# Side-chain substitutions in a minibinder against adenosylcobinamide kinase

A tyrosine on a loop of adenosylcobinamide kinase, flanked by an isoleucine, a glutamate and a proline, offered a largely nonpolar ledge to a helical minibinder of 64 residues.

The target, from Eubacteriales: MFILVTGGAASGKSQHAERLLCERAREGSRLYLATMQPFGAEAQARMLRHHALRAGKGFQTVERYTDLTHIELPEKMYDGILLECMSTLLANEIFSPDGAGEEAVSAILQAVDSLYPRCCQTLVVVTNEIFSDGIEYPAQTMQYMKQLAQLNAVLAQKADIVVHSVCGILLPLKGADLL

The starting binder: MDKKKLEELIFKAINALFDDDKEELKETLKELEKEAKKSGEKDGEEIYKKLLKKMINRAGMLDD

This is the structural model for those sequences.
């Protein structure tokens, strides 16, 4: 099962994504694949605290900020993988010196294909909504937003289930009968 | 390049994201780019990329 969870900031998307993964994985093996790079001691401490909380829920955690295609996982197969999140992974792939640059979207899609279904029974992917507000941002920000829109469109086509989180409410957009 | 000012602008941009204040986000990101480009056009572009990456990752961490 491939589930895409989309939503804006403070929408509750992380909690819904974790719940959906736990429901599908049941008592099985769970991997949290974290793409959010910590900047500074406070961010590192926050990350470690969240890692410990997820370990209490039976998650193994792997941190990987670019190049998920060549990731080495602790297990060959998981009942569930929770990938959080595409907005940070895309930023890291576009803007990091070791990132895929102009090939960022294709590199990420290749990574998703390498994870599901070969490495997990259920993949839950968290992503952010795209601005379609007509506001003109700096050029590199506009390019990032365009590439995120492209990535999310392809992920939504690949997913069996697409859900949108708004104000803590989960709205099915695709595959509601599979929930 | 004023590192303290850059951190204040990143924080302001993150708050604008969480408040869904698109005009404030636009103005803050423009100011961030302008501050980055004080180091020269090419160097400023690379600095802005690093700052944008930092801002996006921090926002994601706080939204977790």
């Amino acid at each position: 099962m491939f589930i895409l969870v989309t939503g804006g900031a403070a929408s509750g998307k992380s909690q819904h994504a974790e719940r959906l993964l736990c429901e599908r994985a049941r008592e099985g093996s769970r991997l949290y694949l974290a793409t959010m790079q910590p900047f500074g001691a406070e961010a590192q401490a926050r990350m470690l605290r969240h890692h410990a909380l997820r370990a209490g829920k039976g998650f193994q955690t792997v941190e990987r900020y670019t190049d998920l295609t060549h990731i080495e996982l602790p297990e060959k197969m998981y009942d569930g993988i929770l990938l959080e999140c595409m907005s940070t992974l895309l930023a890291n792939e576009i803007f990091s010196p070791d990132g895929a640059g102009e090939e960022a979207v294709s590199a990420i899609l290749q990574a998703v294909d390498s994870l599901y279904p070969r490495c997990c029974q259920t993949l839950v992917v968290v992503t952010n909504e795209i601005f379609s507000d007509g506001i003109e941002y700096p050029a590199q920000t506009m390019q990032y937003m365009k590439q995120l829109a492209q990535l999310n469109a392809v992920l939504a086509q690949k997913a069996d289930i697409v859900v949108h989180s708004v104000c803590g409410i989960l709205l099915p957009l695709k595959g509601a009968d599979l929930l | 390049m004023d590192k303290k000012k850059l951190e204040e602008l990143i924080f302001k941009a993150i708050n604008a994201l969480f408040d869904d204040d698109k005009e404030e986000l636009k103005e803050t990101l423009k100011e961030l780019e302008k501050e980055a480009k004080k180091s020269g056009e090419k160097d400023g572009e690379e600095i802005y990329k690093k700052l944008l990456k930092k801002m996006i990752n921090r926002a994601g961490m706080l939204d977790d």

Binder helix 2 lay against this tyrosine, target Y137. Helix 3 crossed target T88, N92 and F95, and the binder's acidic tail reached target K13, H50 and R54. Each candidate was made from the best design so far, called the template, and compared with it. All structures and outcomes were predicted computationally, and none has been verified by experiment.

## K26H+L29Q

K26H+L29Q, in helix 2, was predicted to destabilize the complex severely. Binder L29 had rested on target Y137 and P138, whereas glutamine left P138 and hydrogen-bonded to the target E136 backbone. Histidine kept only target I135 of the lysine's partners. Contacts shifted elsewhere too, suggesting that the pair reseated the binder less favorably.

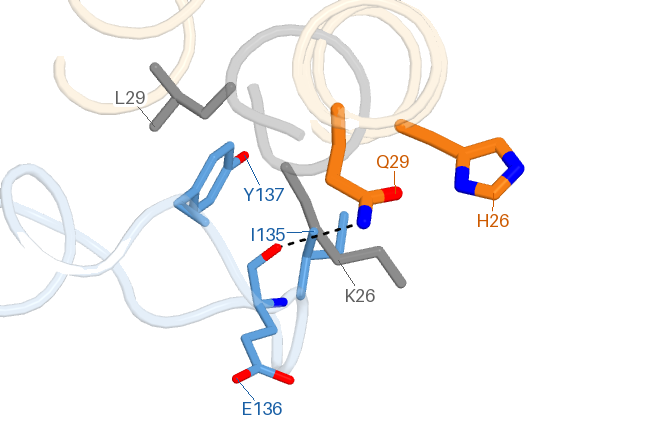
K26H+L29Q near target I135, E136 and Y137, with the old binder overlaid on the new pose (old side chains gray, new ones orange, target residues blue). Throughout, dashed lines are the polar contacts of just the one model drawn; the text counts only contacts that most of the models share.

## F18V+K49I

Predicted affinity was much lower with F18V+K49I. Binder F18 in helix 1 had touched target A9, and binder K49 in helix 3 had lain along target F95 and Q140. Shorter, branched side chains may not span those gaps, although the candidate could not be placed reliably enough to tell.

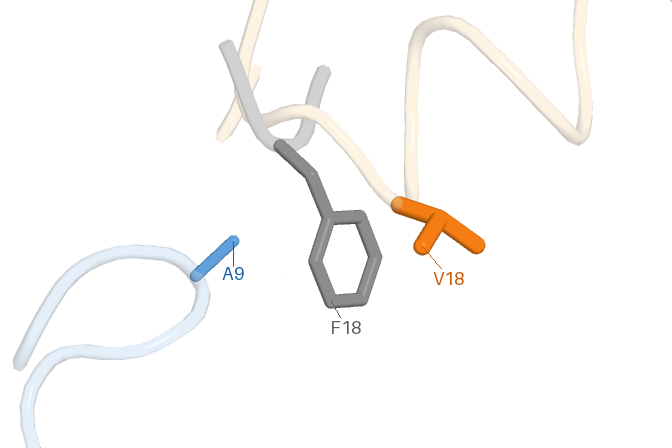
F18V beside target A9, overlaid on the template's pose.

## K53Y+L62Q

With K53Y+L62Q, both in helix 3, predicted affinity decreased sharply. Tyrosine traded the lysine's hydrogen bond to target S96 for one to Q37 and spread onto F39 and A91. Glutamine replaced the leucine's packing against target R46 with a backbone hydrogen bond. Losing that packing may have been costly, but neither substitution was tested alone.

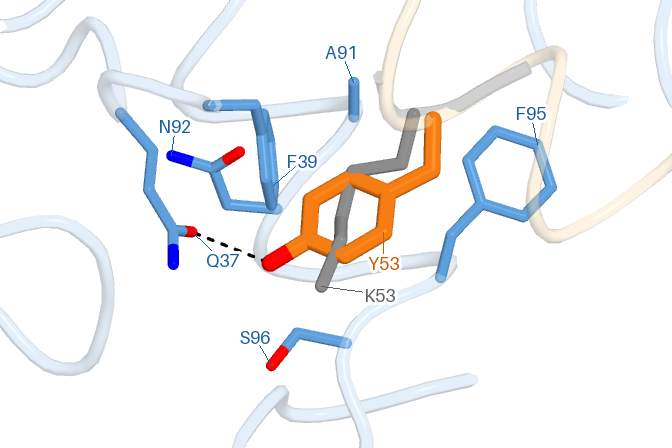
K53Y among target Q37, F39, N92, F95 and S96.

## E33N+E45H

The candidate E33N+E45H had a far lower predicted affinity and no dependable binding mode. In the template, E33 in helix 2 had met target P138, while E45 in helix 3 only grazed target Q140. These modest contacts did not explain so large a loss.

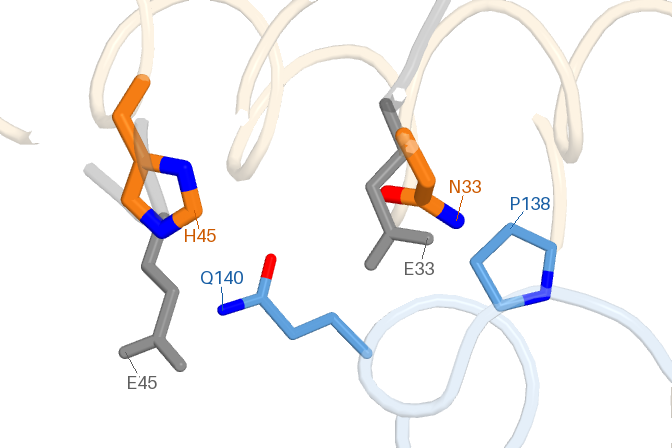
E33N+E45H near target P138 and Q140, overlaid on the template's pose.

## K26Y+I56V

K26Y+I56V was predicted to destabilize the complex. Tyrosine retained the lysine's contacts with target I135, E136 and Y137, and valine in helix 3 still met target T88, A91 and Y144. With the partners unchanged, the cause was uncertain. Valine, one carbon smaller, may have filled its niche less snugly, or the ring may have suited the loop poorly.

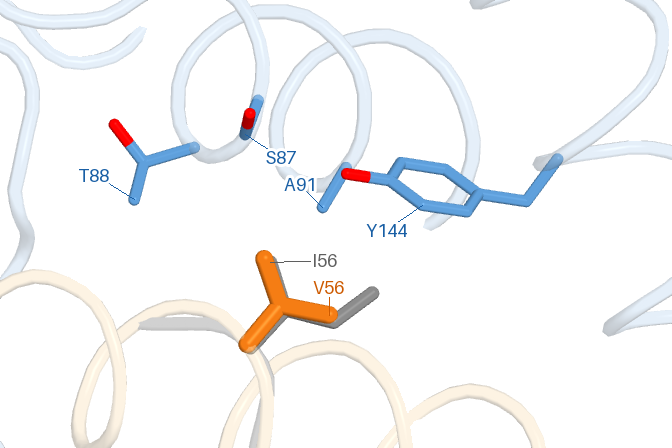
I56V against target S87, T88, A91 and Y144.

## I56F+D63L

Predicted affinity decreased greatly with I56F+D63L, and the binder's placement became uncertain. Binder D63, at the end of helix 3, had formed a salt bridge with target K13 and a hydrogen bond to the target A10 backbone. A leucine side chain can make neither, and phenylalanine may also have crowded the isoleucine's niche.

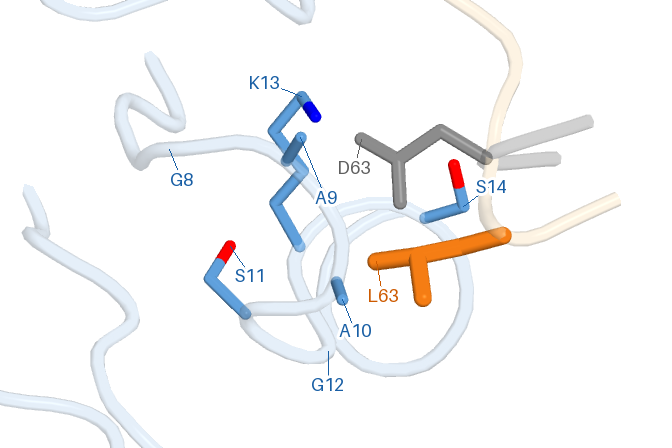
D63L beside the target segment from G8 to S14, including A10 and K13.

## E33K+D64A

A large destabilization of the complex was predicted for E33K+D64A. The binder's terminal D64 had hydrogen-bonded to target H50 and paired with target R54, interactions unavailable to a methyl side chain. The lysine meanwhile reversed a charge beside target P138. Either change could have mattered, and no trustworthy arrangement emerged to distinguish them.

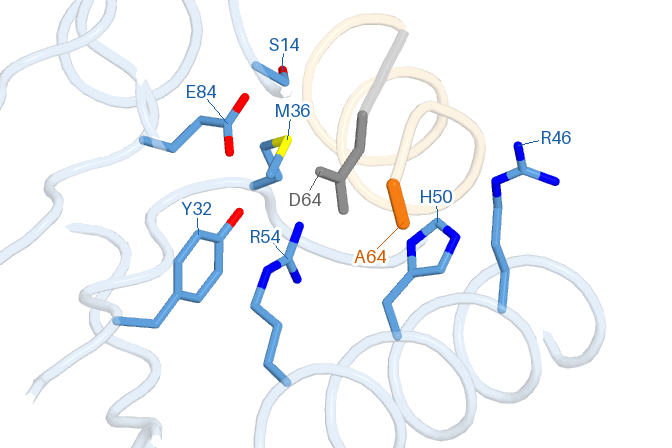
D64A near target M36, H50, R54 and E84, overlaid on the template's pose.

## I56Y+N57L

For the adjacent helix 3 substitutions I56Y+N57L, predicted affinity was far lower. Binder N57 had bridged two parts of the target, hydrogen-bonding to N92 and to the backbone of Q37. Leucine is similar in size but cannot form that bridge, and tyrosine may have been too bulky next door. Both readings remained inferences, because the binding geometry was unresolved.

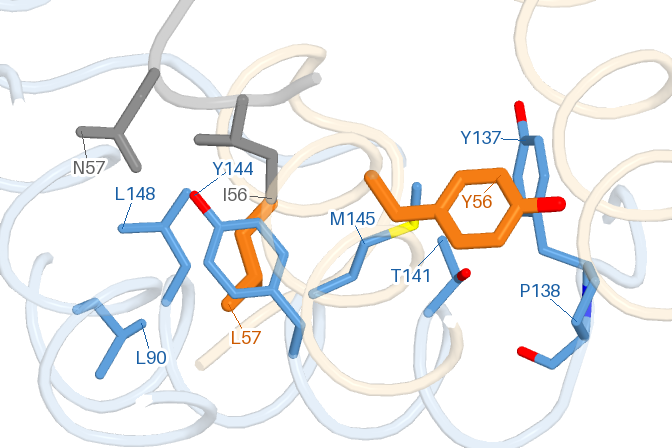
I56Y+N57L overlaid on the template's pose, with target L90, Y137, T141 and Y144.

## Y48F+L62D

Y48F+L62D, also in helix 3, was predicted to destabilize the complex strongly and yielded no reliable structure for it. Phenylalanine lacks the hydroxyl with which binder Y48 had bonded to target T141. Aspartate might seem a natural partner for target R46, but binder L62 had made a packing contact there, which a short, charged group would probably reproduce poorly.

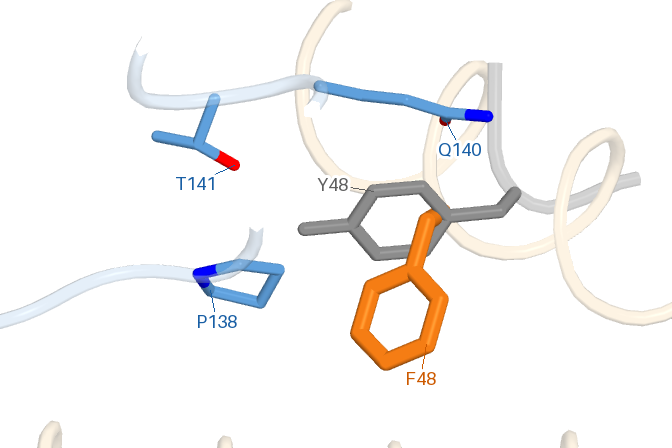
Y48F beside target P138, Q140 and T141.

## E33D+K53I

Predicted affinity was essentially unchanged by E33D+K53I, and the starting design remained the template. Aspartate preserved both the negative charge and the contact with target P138. Isoleucine gave up target N92 and S96 but lay against F39 and F95, so nonpolar packing may have offset the lost hydrogen bond.

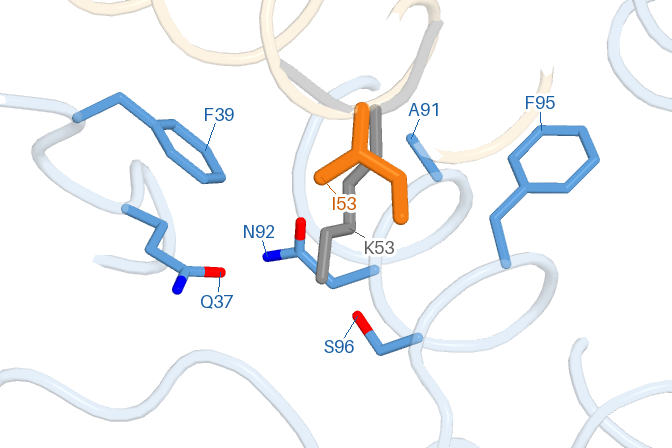
K53I near target F39, N92, F95 and S96.

## K53Y+D64R

K53Y+D64R left predicted affinity about level and was not carried forward. Arginine stayed against target M36 and H50, reached Y32, and formed a salt bridge with target E63 in place of the old one with R54. Tyrosine made the same contacts as in K53Y+L62Q. This pointed to L62Q as the earlier liability, unless arginine was masking a cost of the tyrosine.

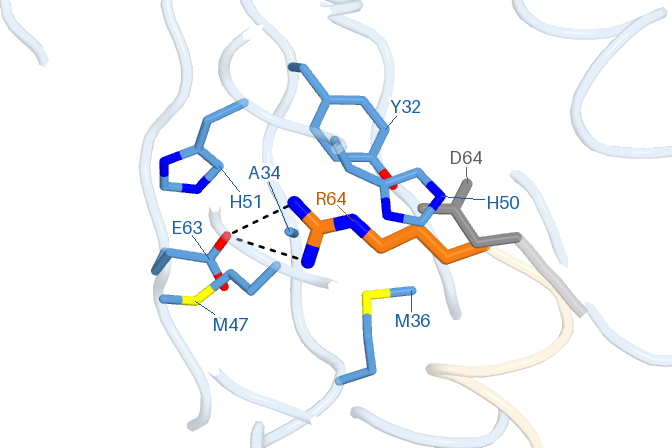
D64R among target Y32, M36, H50 and E63.

## K22P+D64Q

Predicted affinity increased with K22P+D64Q, which became the template. Proline, early in helix 2, kept the lysine's contacts with target D133 and I135. The terminal aspartate had paired with target R54 but also sat near the negative target E84. Neutral glutamine hydrogen-bonded to target Y32 and R54, plausibly preserving polar attachment without the repulsion. Proline may also have helped by stiffening the start of its helix.

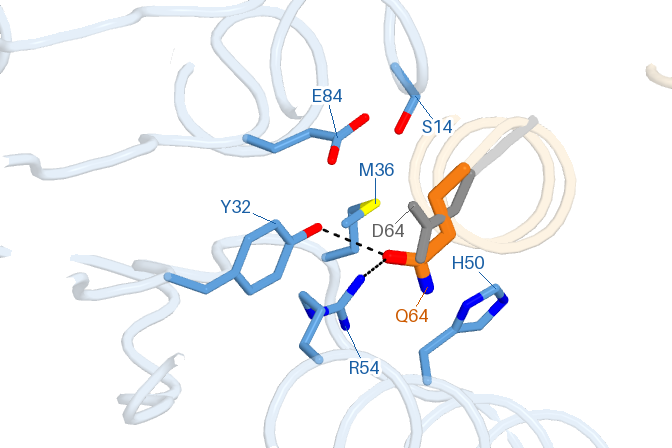
D64Q among target Y32, H50, R54 and E84.

## K26L+E33I

On the new template, K26L+E33I lowered predicted affinity drastically. Binder K26 and E33 had lain along the target loop from I135 to P138, and their replacement left the binder without a well-defined position. Added hydrophobicity was apparently not enough to suit this loop, though the contacts did not reveal why.

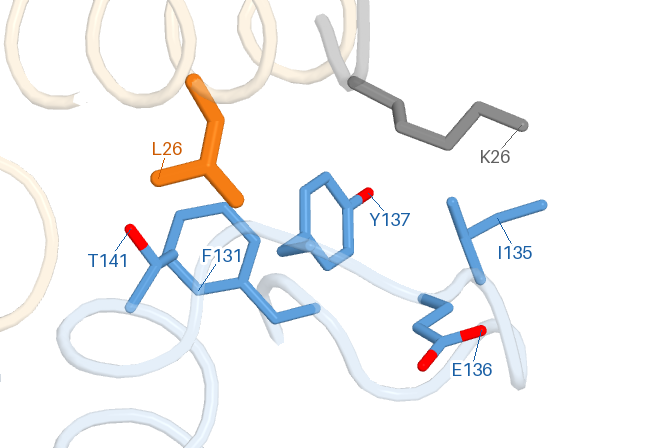
K26L near target F131, I135, E136 and Y137, overlaid on the template's pose.

## K26G+K54M

K26G+K54M was predicted to stabilize the complex, and both substitutions joined the template. Glycine all but withdrew from target I135, E136 and Y137, while binder K30, one turn along the helix, gained a salt bridge with target E136. Removing a side chain may have cleared room for that pairing. In helix 3, methionine kept the lysine's contact with target F39 and may have been a better, uncharged partner for the ring.

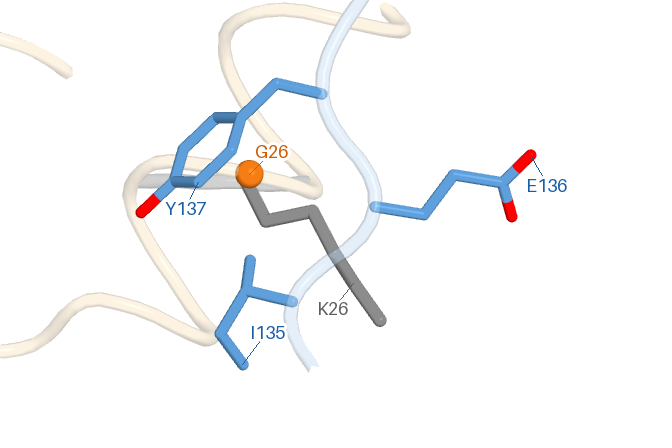
K26G opposite target I135, E136 and Y137.

## K30F+K53R

Little change in predicted affinity followed K30F+K53R, so the template was retained. Phenylalanine surrendered the salt bridge with target E136 but packed along E136, Y137 and P138, while binder L29 lost touch with target Y137. Arginine hydrogen-bonded to target Q37 and N92 instead of S96. The gains and losses appeared to cancel.

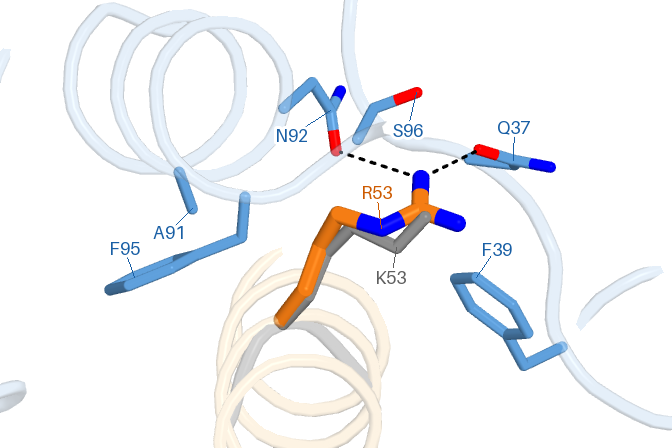
K53R among target Q37, N92, F95 and S96.

## R58I+D63L

Predicted affinity was lower for R58I+D63L, which was set aside. Binder position 58, in helix 3, only brushed target F39 with either side chain. Leucine remained against target A9 and A10 but lost the aspartate's hydrogen bond to the A10 backbone and its salt bridge with target K13, making it the likelier cause.

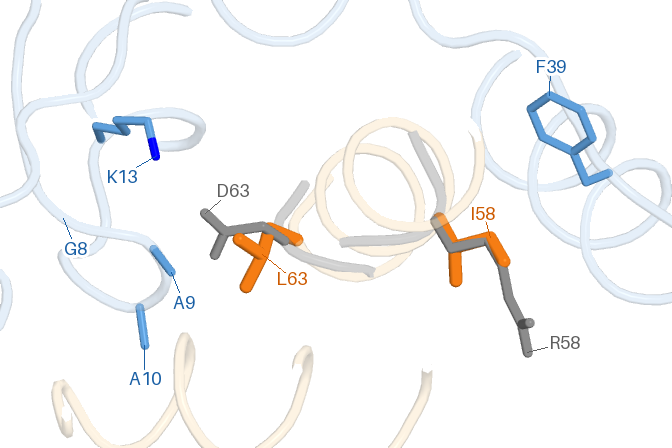
R58I+D63L with target A9, A10, K13 and F39.

## K22P+K26G+K54M+D64Q

The best design overall carried K22P+K26G+K54M+D64Q. Its predicted affinity was higher than that of the starting binder, and its interface was modelled with confidence.

Its sequence: MDKKKLEELIFKAINALFDDDPEELGETLKELEKEAKKSGEKDGEEIYKKLLKMMINRAGMLDQ

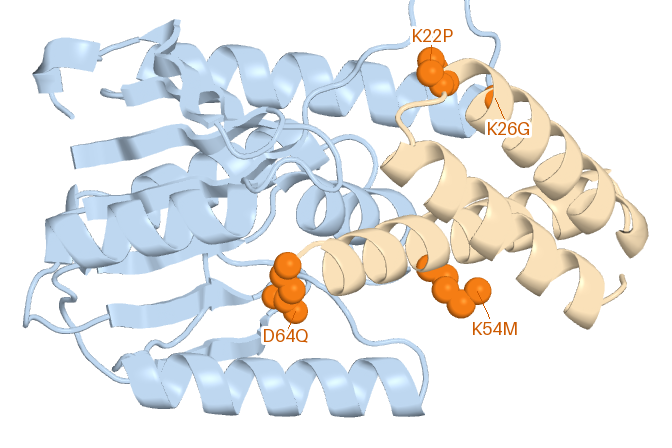
The whole final complex, with the target pale blue, the binder pale orange and the side chains that differ from the start as orange spheres.

## What the predictions favored

Along binder helix 3, the predictions favored closely fitted side chains: isoleucine at 56 against target T88, A91 and Y144, asparagine at 57 bridging target Q37 and N92, and tyrosine at 48 bonding to target T141. Methionine suited position 54 beside target F39, while position 53 accepted varied residues that kept contact with target F95. In the binder's tail, the preference was for aspartate at 63, facing target K13, and a neutral amide at 64, where target R54 and E84 present opposite charges.

Against the target's Y137 loop, the favored binder combination was proline at 22, glycine at 26, leucine at 29 and an acidic residue at 33, with lysine at 30 reaching target E136, although phenylalanine there was tolerated.

The predictions argued against histidine, tyrosine or leucine at binder position 26, resizing I56, stripping polar groups from Y48, N57 or D63, making L29 or L62 polar, and shortening F18 and K49 together. Because every candidate carried two substitutions, each of these preferences was inferred from pairs.